# Redesigning a nanobody against a DUF6894 family protein

The starting design was a 120-residue nanobody modelled against a DUF6894 family protein from Lichenihabitans sp. Uapishka_5, possibly a single domain of it. Every structure and binding effect described here was computed, not measured.

Target sequence: MPFLFIHLRDSEYCARDEGAEFDTPEAALAFGVKGAVALASEEIGKGHQGTAIVVNIEQEDGTRLLTSAVAVSVSPLMAVESYDIILQ

Starting nanobody: QVQLQESGGGSVQAGGSLRLSCVASGSIRNFLRMDWYRQAPGKQRELVAGIHSDDSTIYGDFVKGRFTISRDNAKNTVYLQMDSLKPEDTAVYYCAALGFTRGLRLVRYWGHGTQVTVSS

A model of the two together, with the target as the first chain:
């Protein structure tokens, strides 16, 4: 069972982890993505309109096996009149 | 703070069974997996089993179907059913919570441990 590292990074932070056992690198990626979604959702709740977190899966020797990114944003979905209001 | 309390350890004859429990309390936000580890004297701590928030499970190779991890979310409790116990299963068993902190770091919090002793 591989011992893998899940590094999350955003524009402000680049943290290193202690590692953990996962069945596969893909399982570690799914775990990291789930964590990134939860953390990004917390930032949106503070009034931020968007955030992005890069997820990297590495071996102990630093070899990058997989990478992904989670971006969460809130966009206005209001109906917008697209008519030209100058009728001529 | 996360607090983990194990129970259910004890002495049993080879071939017997034990069920360990781990009650979690405190702030558990961003904990995505609950694990059981064990450590025998003179050995490194090793993963026994883990259960993810979606109930998917992982097991250490030495388990070979003898142990089953499960949980009861209503009680914030994780269980380890240990069957067909062998003397080499003798160890202190630790509950652990695995998740991410607000500083984007993967962390693990440990319980106090419960002793399991299997005699031949």
């Amino acid at each position: 069972m591989p011992f893998l590292f899940i590094h999350l990074r955003d524009s402000e932070y680049c943290a290193r982890d202690e590692g953990a056992e996962f069945d596969t690198p893909e399982a570690a990626l799914a775990f990291g993505v789930k964590g990134a979604v939860a953390l990004a959702s917390e930032e949106i709740g503070k009034g931020h309109q968007g955030t992005a977190i890069v997820v990297n899966i590495e071996q102990e020797d630093g070899t990058r096996l997989l990478t992904s990114a989670v971006a969460v944003s809130v966009s206005p979905l209001m109906a917008v009149e697209s008519y030209d209001i100058i009728l001529q | 703070q996360v607090q983990l309390q194990e129970s259910g350890g004890g002495s049993v004859q080879a071939g017997g069974s034990l069920r360990l429990s781990c009650v979690a309390s405190g702030s558990i936000r961003n904990f995505l997996r609950m694990d059981w580890y064990r450590q025998a004297p003179g050995k490194q701590r090793e993963l026994v089993a883990g259960i993810h928030s979606d109930d998917s499970t992982i097991y250490g190779d030495f388990v070979k179907g003898r142990f089953t991890i499960s949980r009861d979310n209503a009680k914030n409790t994780v269980y380890l059913q240990m069957d067909s116990l062998k003397p080499e299963d003798t160890a202190v068993y630790y509950c652990a919570a695995l998740g991410f902190t607000r500083g984007l770091r993967l962390v693990r919090y440990w319980g106090h441990g419960t002793q399991v002793t299997v005699s031949s």

Numbering runs sequentially along each chain, without an antibody scheme. Residues belong to the binder unless identified as the target's.

CDR3 lay across the target's surface, with F100 against target I6, L8, F31, G32 and G35, L104 against target L8, R9, D10, Y13 and L39, and L106 against target D17 and F31. CDR1 and CDR2 also met target F31. Salt bridges joined R29 and R102 to target E42 and D54 to target K34, while R33 and framework Y37 hydrogen-bonded to target E21.

At each step, a script changed the incumbent, the best design so far, and the variant was compared with it.

## Step 1: R29->Y + R108->Q

R29 in CDR1 had formed a salt bridge with target E42, and R108 in CDR3 a hydrogen bond to the backbone of target G19. Engineered into the incumbent, the changes were predicted to roughly preserve binding, and were not kept. Y29 found no steady partner, Q108 only grazed target E18, and Y37 lost its packing against target E21. Neither arginine's bond seemed essential.

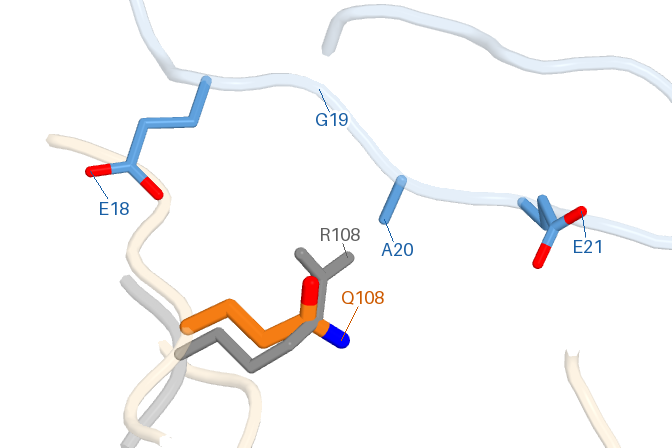
R108->Q beside target E18, G19, A20 and E21, with the old side chain gray, the new one orange and the target's residues blue. The close-ups each come from a single predicted structure, whose polar contacts are dashed; a bond that most other predictions lack is treated as absent in the text.

## Step 2: R105->K + L106->D

In CDR3, R105 had rested against target R16, and L106 against target D17 and F31. The mutant's predicted binding was greatly diminished, and it was discarded. It could not be placed reliably on the target. A carboxylate between an aspartate and an aromatic ring was the likelier problem, though the lysine was not tested separately.

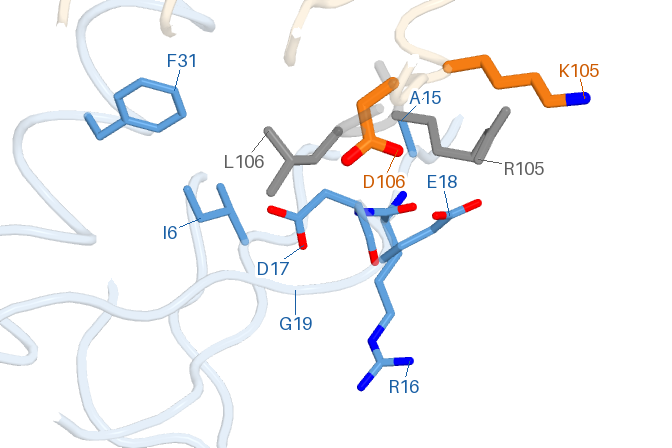
L106->D and R105->K near target R16, D17 and F31.

## Step 3: N30->R + G103->S

N30 in CDR1 had brushed target A38 and L39, and G103 in CDR3 had brushed target A15. With these changes, the binder ended up binding better in the model and became the incumbent. S103 packed against target Y13, R30 had no steady contact, and R29 lost its bridge to target E42. Giving position 103 a side chain may have supplied the gain.

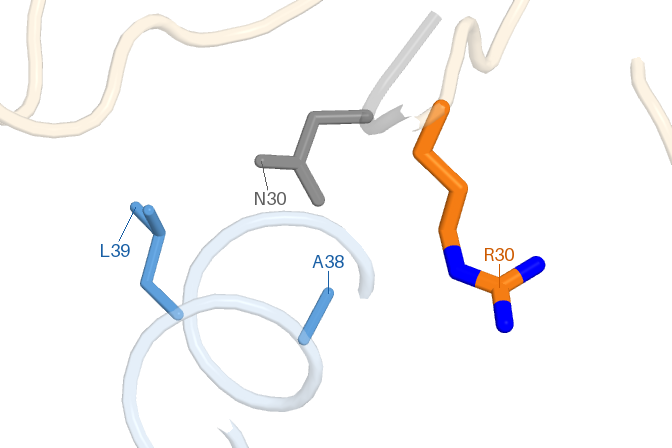
N30->R beside target A38 and L39.

## Step 4: R102->F + S103->D

R102 had paired with target E42, and S103 had lain against target Y13. Introduced together, the changes were predicted to loosen binding and were dropped. D103 still met target Y13, but F102 only skimmed target Y13 and L39. Trading a positive charge for a negative one probably suited this acidic neighbourhood poorly.

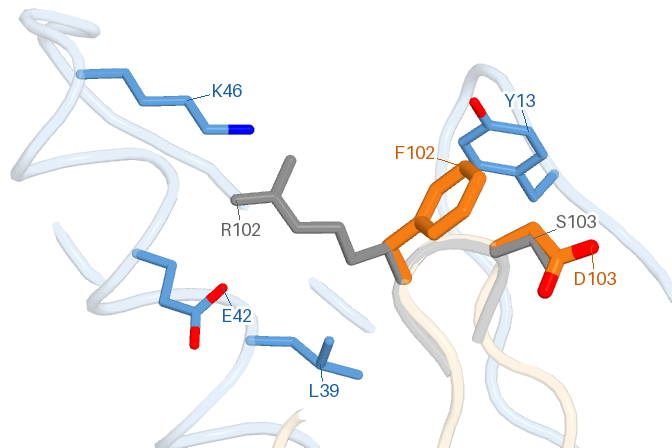
R102->F and S103->D with target Y13, L39, E42 and K46.

## Step 5: R33->Q + L104->S

R33 in CDR1 had hydrogen-bonded to the backbone of target E21, while L104 had nestled among target L8, R9, D10, Y13 and L39. Computed binding fell sharply for this mutant, so the incumbent stood. No dependable binding arrangement emerged. Serine could hardly fill the leucine's space, and glutamine might not reach as far as arginine; either could have been responsible.

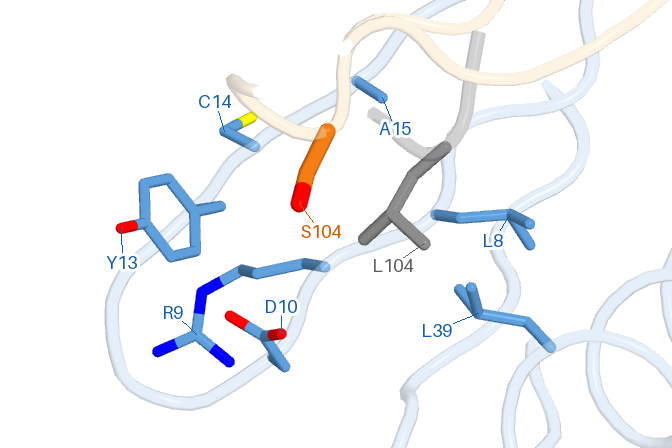
L104->S among target L8, R9, D10, Y13 and L39.

## Step 6: L32->F + S103->T

L32 in CDR1 had packed against target F31 and K34, and S103 against target Y13. This pair left the binder with better predicted binding and was carried forward. F32 kept the leucine's partners and added target G35, and T103 stayed on target Y13. R30 now reached target E42, and L106 target G19. A helical glycine leaves exposed backbone, which the broad ring may have covered well.

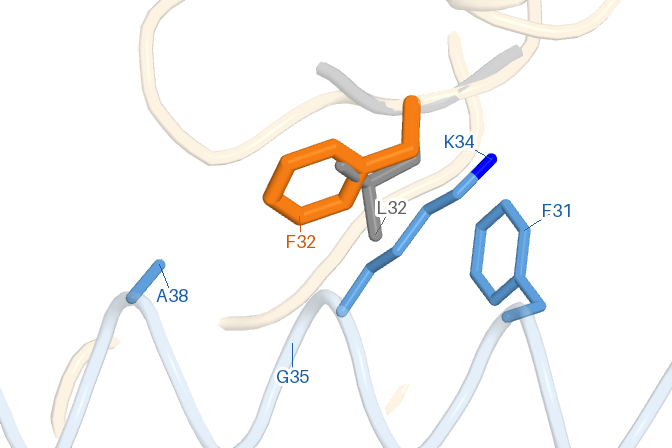
L32->F against target F31, K34, G35 and A38.

## Step 7: R102->P + V107->I

R102 now sat near the like charge of target K46, and V107 had no steady contact. Built into the incumbent, the changes were predicted to leave binding about the same, and were not adopted. P102 lightly touched target L39, and I107 stayed clear of the target. Any relief from repulsion apparently counted for little.

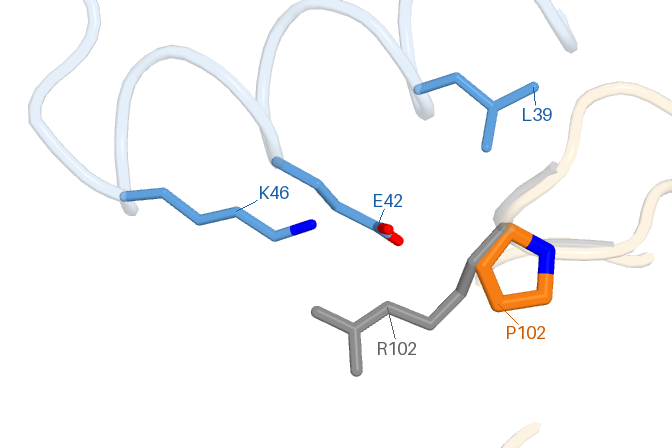
R102->P near target L39, E42 and K46.

## Step 8: H52->I + R102->A + T103->S + L104->G

H52 in CDR2 had grazed target F22 and F31. R102 had been near target K46, T103 on target Y13, and L104 in its pocket around target L8 and L39. The mutant's modelled binding was much weaker, and it was set aside. Its position on the target was unresolved. Emptying the leucine's pocket was a plausible cause, although the other changes shared the suspicion.

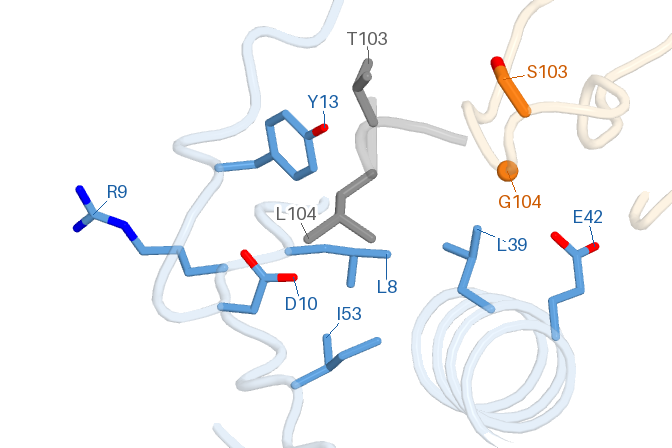
L104->G and T103->S, laid onto the earlier design's pose, with target L8, D10, Y13 and L39.

## Step 9: Y59->P + L98->Y + G99->R

Y59 in CDR2 had just reached target M1. In CDR3, L98 had packed against target A20 and F31, and G99 had skimmed target F31. With all three changed, the binder ended up with stronger predicted binding and replaced the incumbent.

The pose shifted. Y98 packed on target F31, while P59 and R99 had no steady partners. H52 gained target K34 and R102 bridged to target E43, but D61 approached the like charge of target D23, R30 lost target E42, and R33 lost its backbone bond. These mixed contacts did not clearly explain the gain.

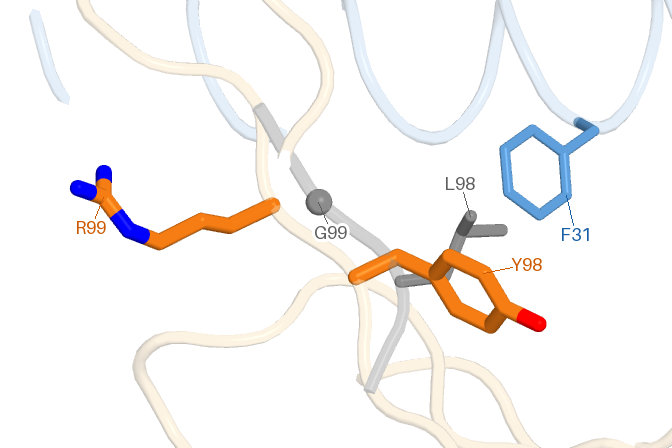
L98->Y and G99->R near target F31, with the old binder laid onto the new pose.

## Step 10: S53->D + R102->P

S53 in CDR2 had made no steady contact, whereas R102 now bridged to target D10, E12 and E43 and packed against target Y13 and E43. Engineered into the incumbent, the changes were predicted to loosen binding greatly and were rejected.

The pose moved again. D53 paired with target K34, and R33 and Y37 regained hydrogen bonds to target E21, but P102 only brushed target Y13 and L39, and Y98 left target F31. In this background, the gains apparently could not replace the arginine's network.

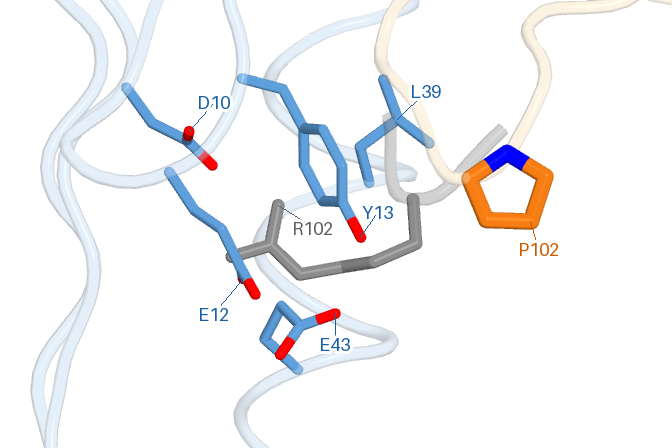
R102->P with target D10, E12, Y13, L39 and E43.

## Step 11: R29->H + F31->L + S53->D + R102->P

The binder's R29, F31 and S53 had all lacked steady contacts, while R102 had engaged target D10, E12, Y13 and E43. This mutant's predicted binding was enhanced, and it became the incumbent.

In a shifted pose, D53 took over the bridge to target K34 from D54, and R30 settled against target A38, L39 and E42. F32 lost target G35, and H52 lost target K34. H29 only grazed target E42, P102 stayed marginal, and L31 had no steady partner. Only R29->H + F31->L distinguished this variant from step 10, so that pair made the difference, perhaps by letting CDR1 seat R30.

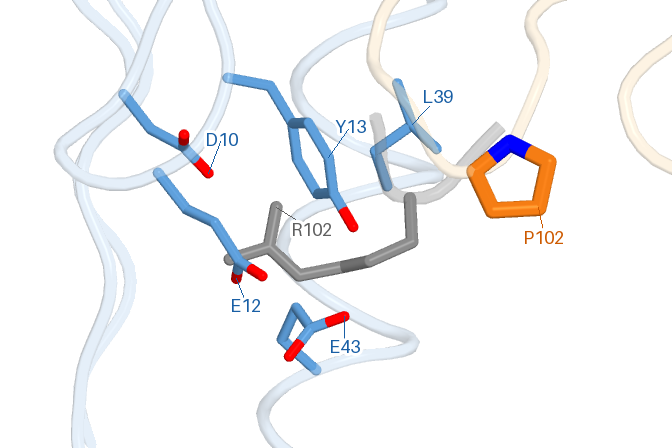
R102->P beside target D10, E12, Y13, L39 and E43.

## Step 12: R33->L + T101->S

R33 had bonded to the backbone of target E21 and packed on target F31; T101 in CDR3 had brushed target L39. After these changes, the binder ended up binding far worse in the model, and they were dropped. No trustworthy pose was found. Leucine's side chain cannot donate a hydrogen bond, making R33->L the likelier cause.

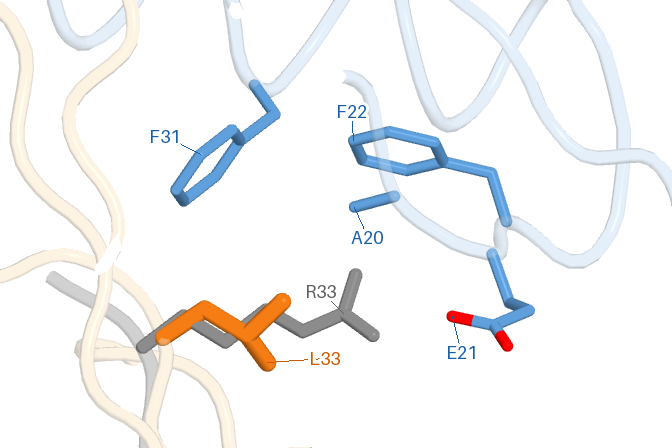
R33->L, laid onto the earlier design's pose, with target A20, E21, F22 and F31.

## Step 13: P59->A + L104->I + R105->M

P59 had come to rest on target M1 and R105 on target A15, and L104's pocket now included target I53. Placed in the incumbent, the changes were predicted to weaken binding severely and were discarded. The complex could not be modelled with confidence. Isoleucine branches nearer the backbone than leucine and may have fitted poorly, though the other changes could also have mattered.

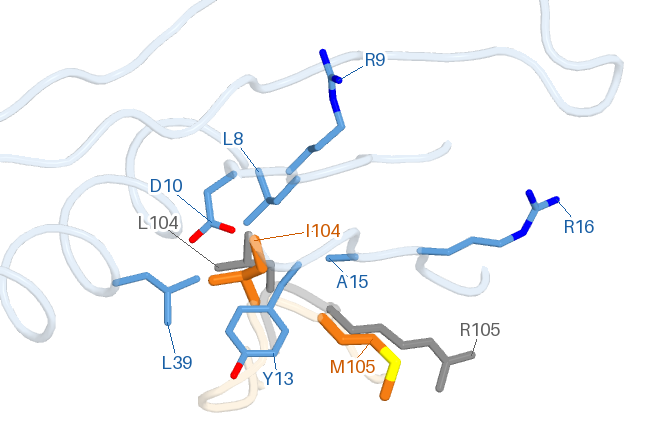
L104->I and R105->M near target L8, Y13, A15, R16 and L39.

## Step 14: R30->K + F100->L + L104->F + L106->V

R30 had bridged to target E42, F100 had covered target L8, F31, G32 and G35, L104 had filled its pocket, and L106 had met target D17 and F31. The mutant's computed binding was drastically reduced, and the incumbent remained. No convincing pose formed. Each change kept its chemical class, suggesting that shape mattered at one or more of these sites.

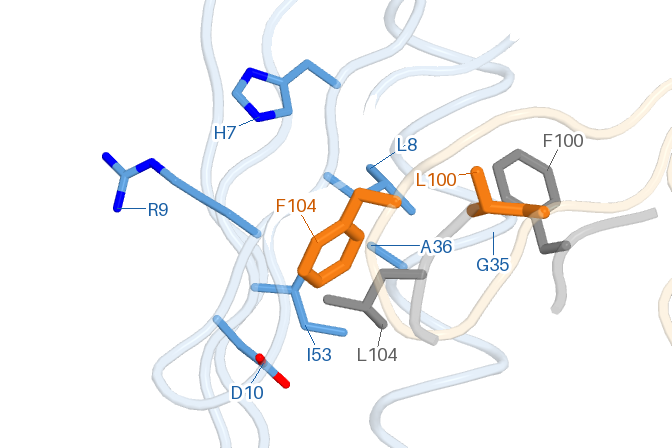
L104->F and F100->L, laid onto the earlier design's pose, near target L8, D10, G35 and I53.

## Step 15: R30->N + T103->S

R30 had lain along target A38, L39 and E42, with a salt bridge to the last, and T103 had packed on target Y13. Here the binder ended up with far poorer predicted binding, and neither change was kept.

N30 made only a hydrogen bond to target E42, and S103 merely grazed target Y13 and A15. F100 gained target L39 but lost target G32, L104 lost target I53, and G60 lost its backbone bond to target D23. Both side chains had served in earlier designs, so this pose had probably come to depend on one or both larger residues.

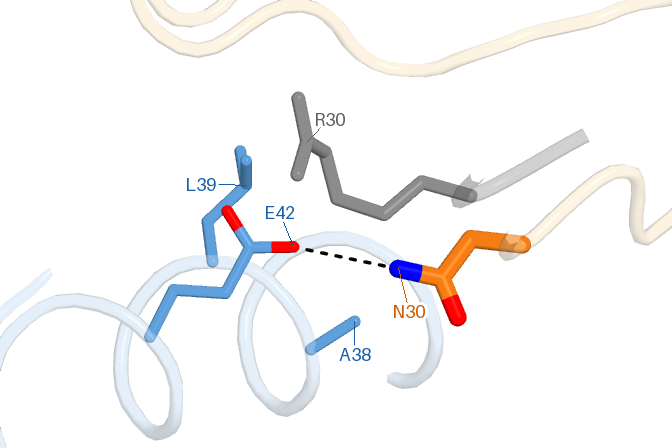
R30->N beside target A38, L39 and E42.

## Step 16: F100->H + R108->I

F100 had packed against target L8, F31, G32 and G35, while R108 had only skirted target F3, E18 and G19. Engineered into the incumbent, the changes were predicted to loosen binding markedly and were rejected. The binder's placement was left uncertain. Since R108 had been replaceable in step 1, a polar histidine on this nonpolar patch seemed the likelier cause.

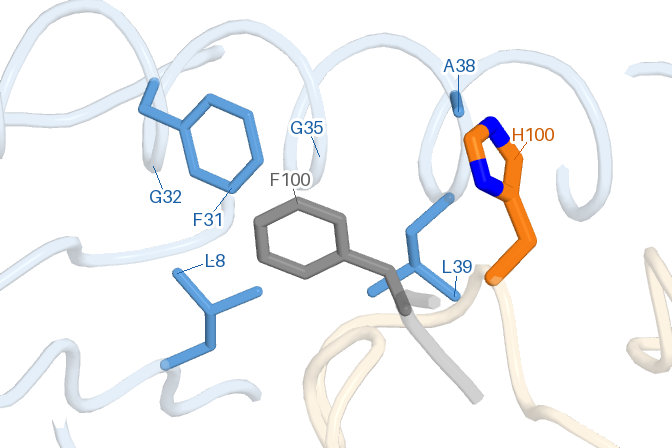
F100->H with target L8, F31, G32 and G35.

## Step 17: R30->N + P59->Y + Y98->G + T103->S

R30 had engaged target A38, L39 and E42, while P59, Y98 and T103 had packed on target M1, A20 and Y13, respectively. The mutant's predicted binding was strongly diminished, and it was not adopted. It had no reliable pose. It repeated step 15's changes, and removing the ring at position 98 may have compounded their cost.

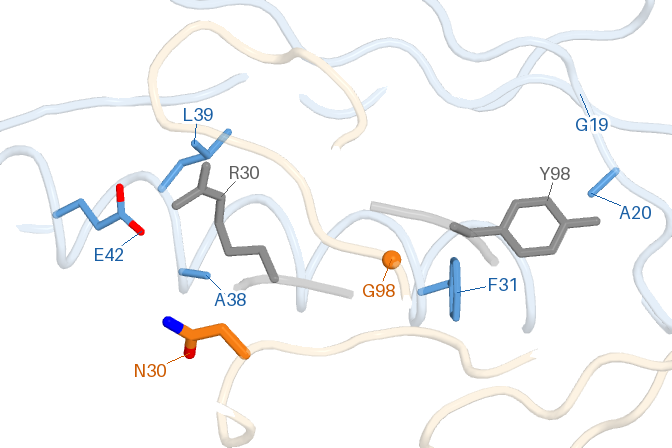
R30->N and Y98->G near target A20, F31, A38, L39 and E42.

## The final design

The best design came from step 11 and combined the changes of steps 3, 6, 9 and 11. It was predicted to bind far better than the start, with a confidently modelled interface.

Final nanobody: QVQLQESGGGSVQAGGSLRLSCVASGSIHRLFRMDWYRQAPGKQRELVAGIHDDDSTIPGDFVKGRFTISRDNAKNTVYLQMDSLKPEDTAVYYCAAYRFTPTLRLVRYWGHGTQVTVSS

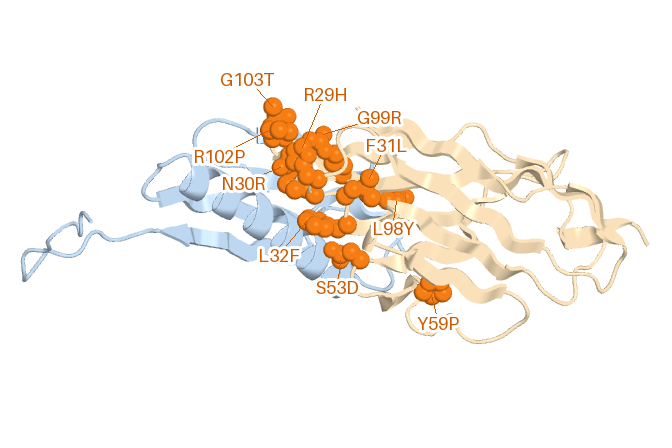
The whole final complex, with the target pale blue, the binder pale orange and side chains that differ from the start as orange spheres.

## What the target wants from a binder

The predictions favored a closely fitted nonpolar core: F100 over target L8, F31, G32 and G35, L104 between target L8, Y13, L39 and I53, and L106 beside target F31. Around it, they favored an aromatic residue at 32 against the target's helix, tyrosine at 98 by target A20, and threonine at 103 on target Y13.

At the rim, the favored polar contacts joined R30 to target E42, D53 to target K34, and R33 and Y37 to target E21. Positions 29 and 108 tolerated some replacements, while the value of arginine at 102 depended on the pose and on CDR1.

The predictions disfavored variants that shrank, reshaped or added polarity to the core, replaced R33, or shortened both R30 and T103 once they were seated. Because changes always came in groups, these preferences for individual positions remained inferences.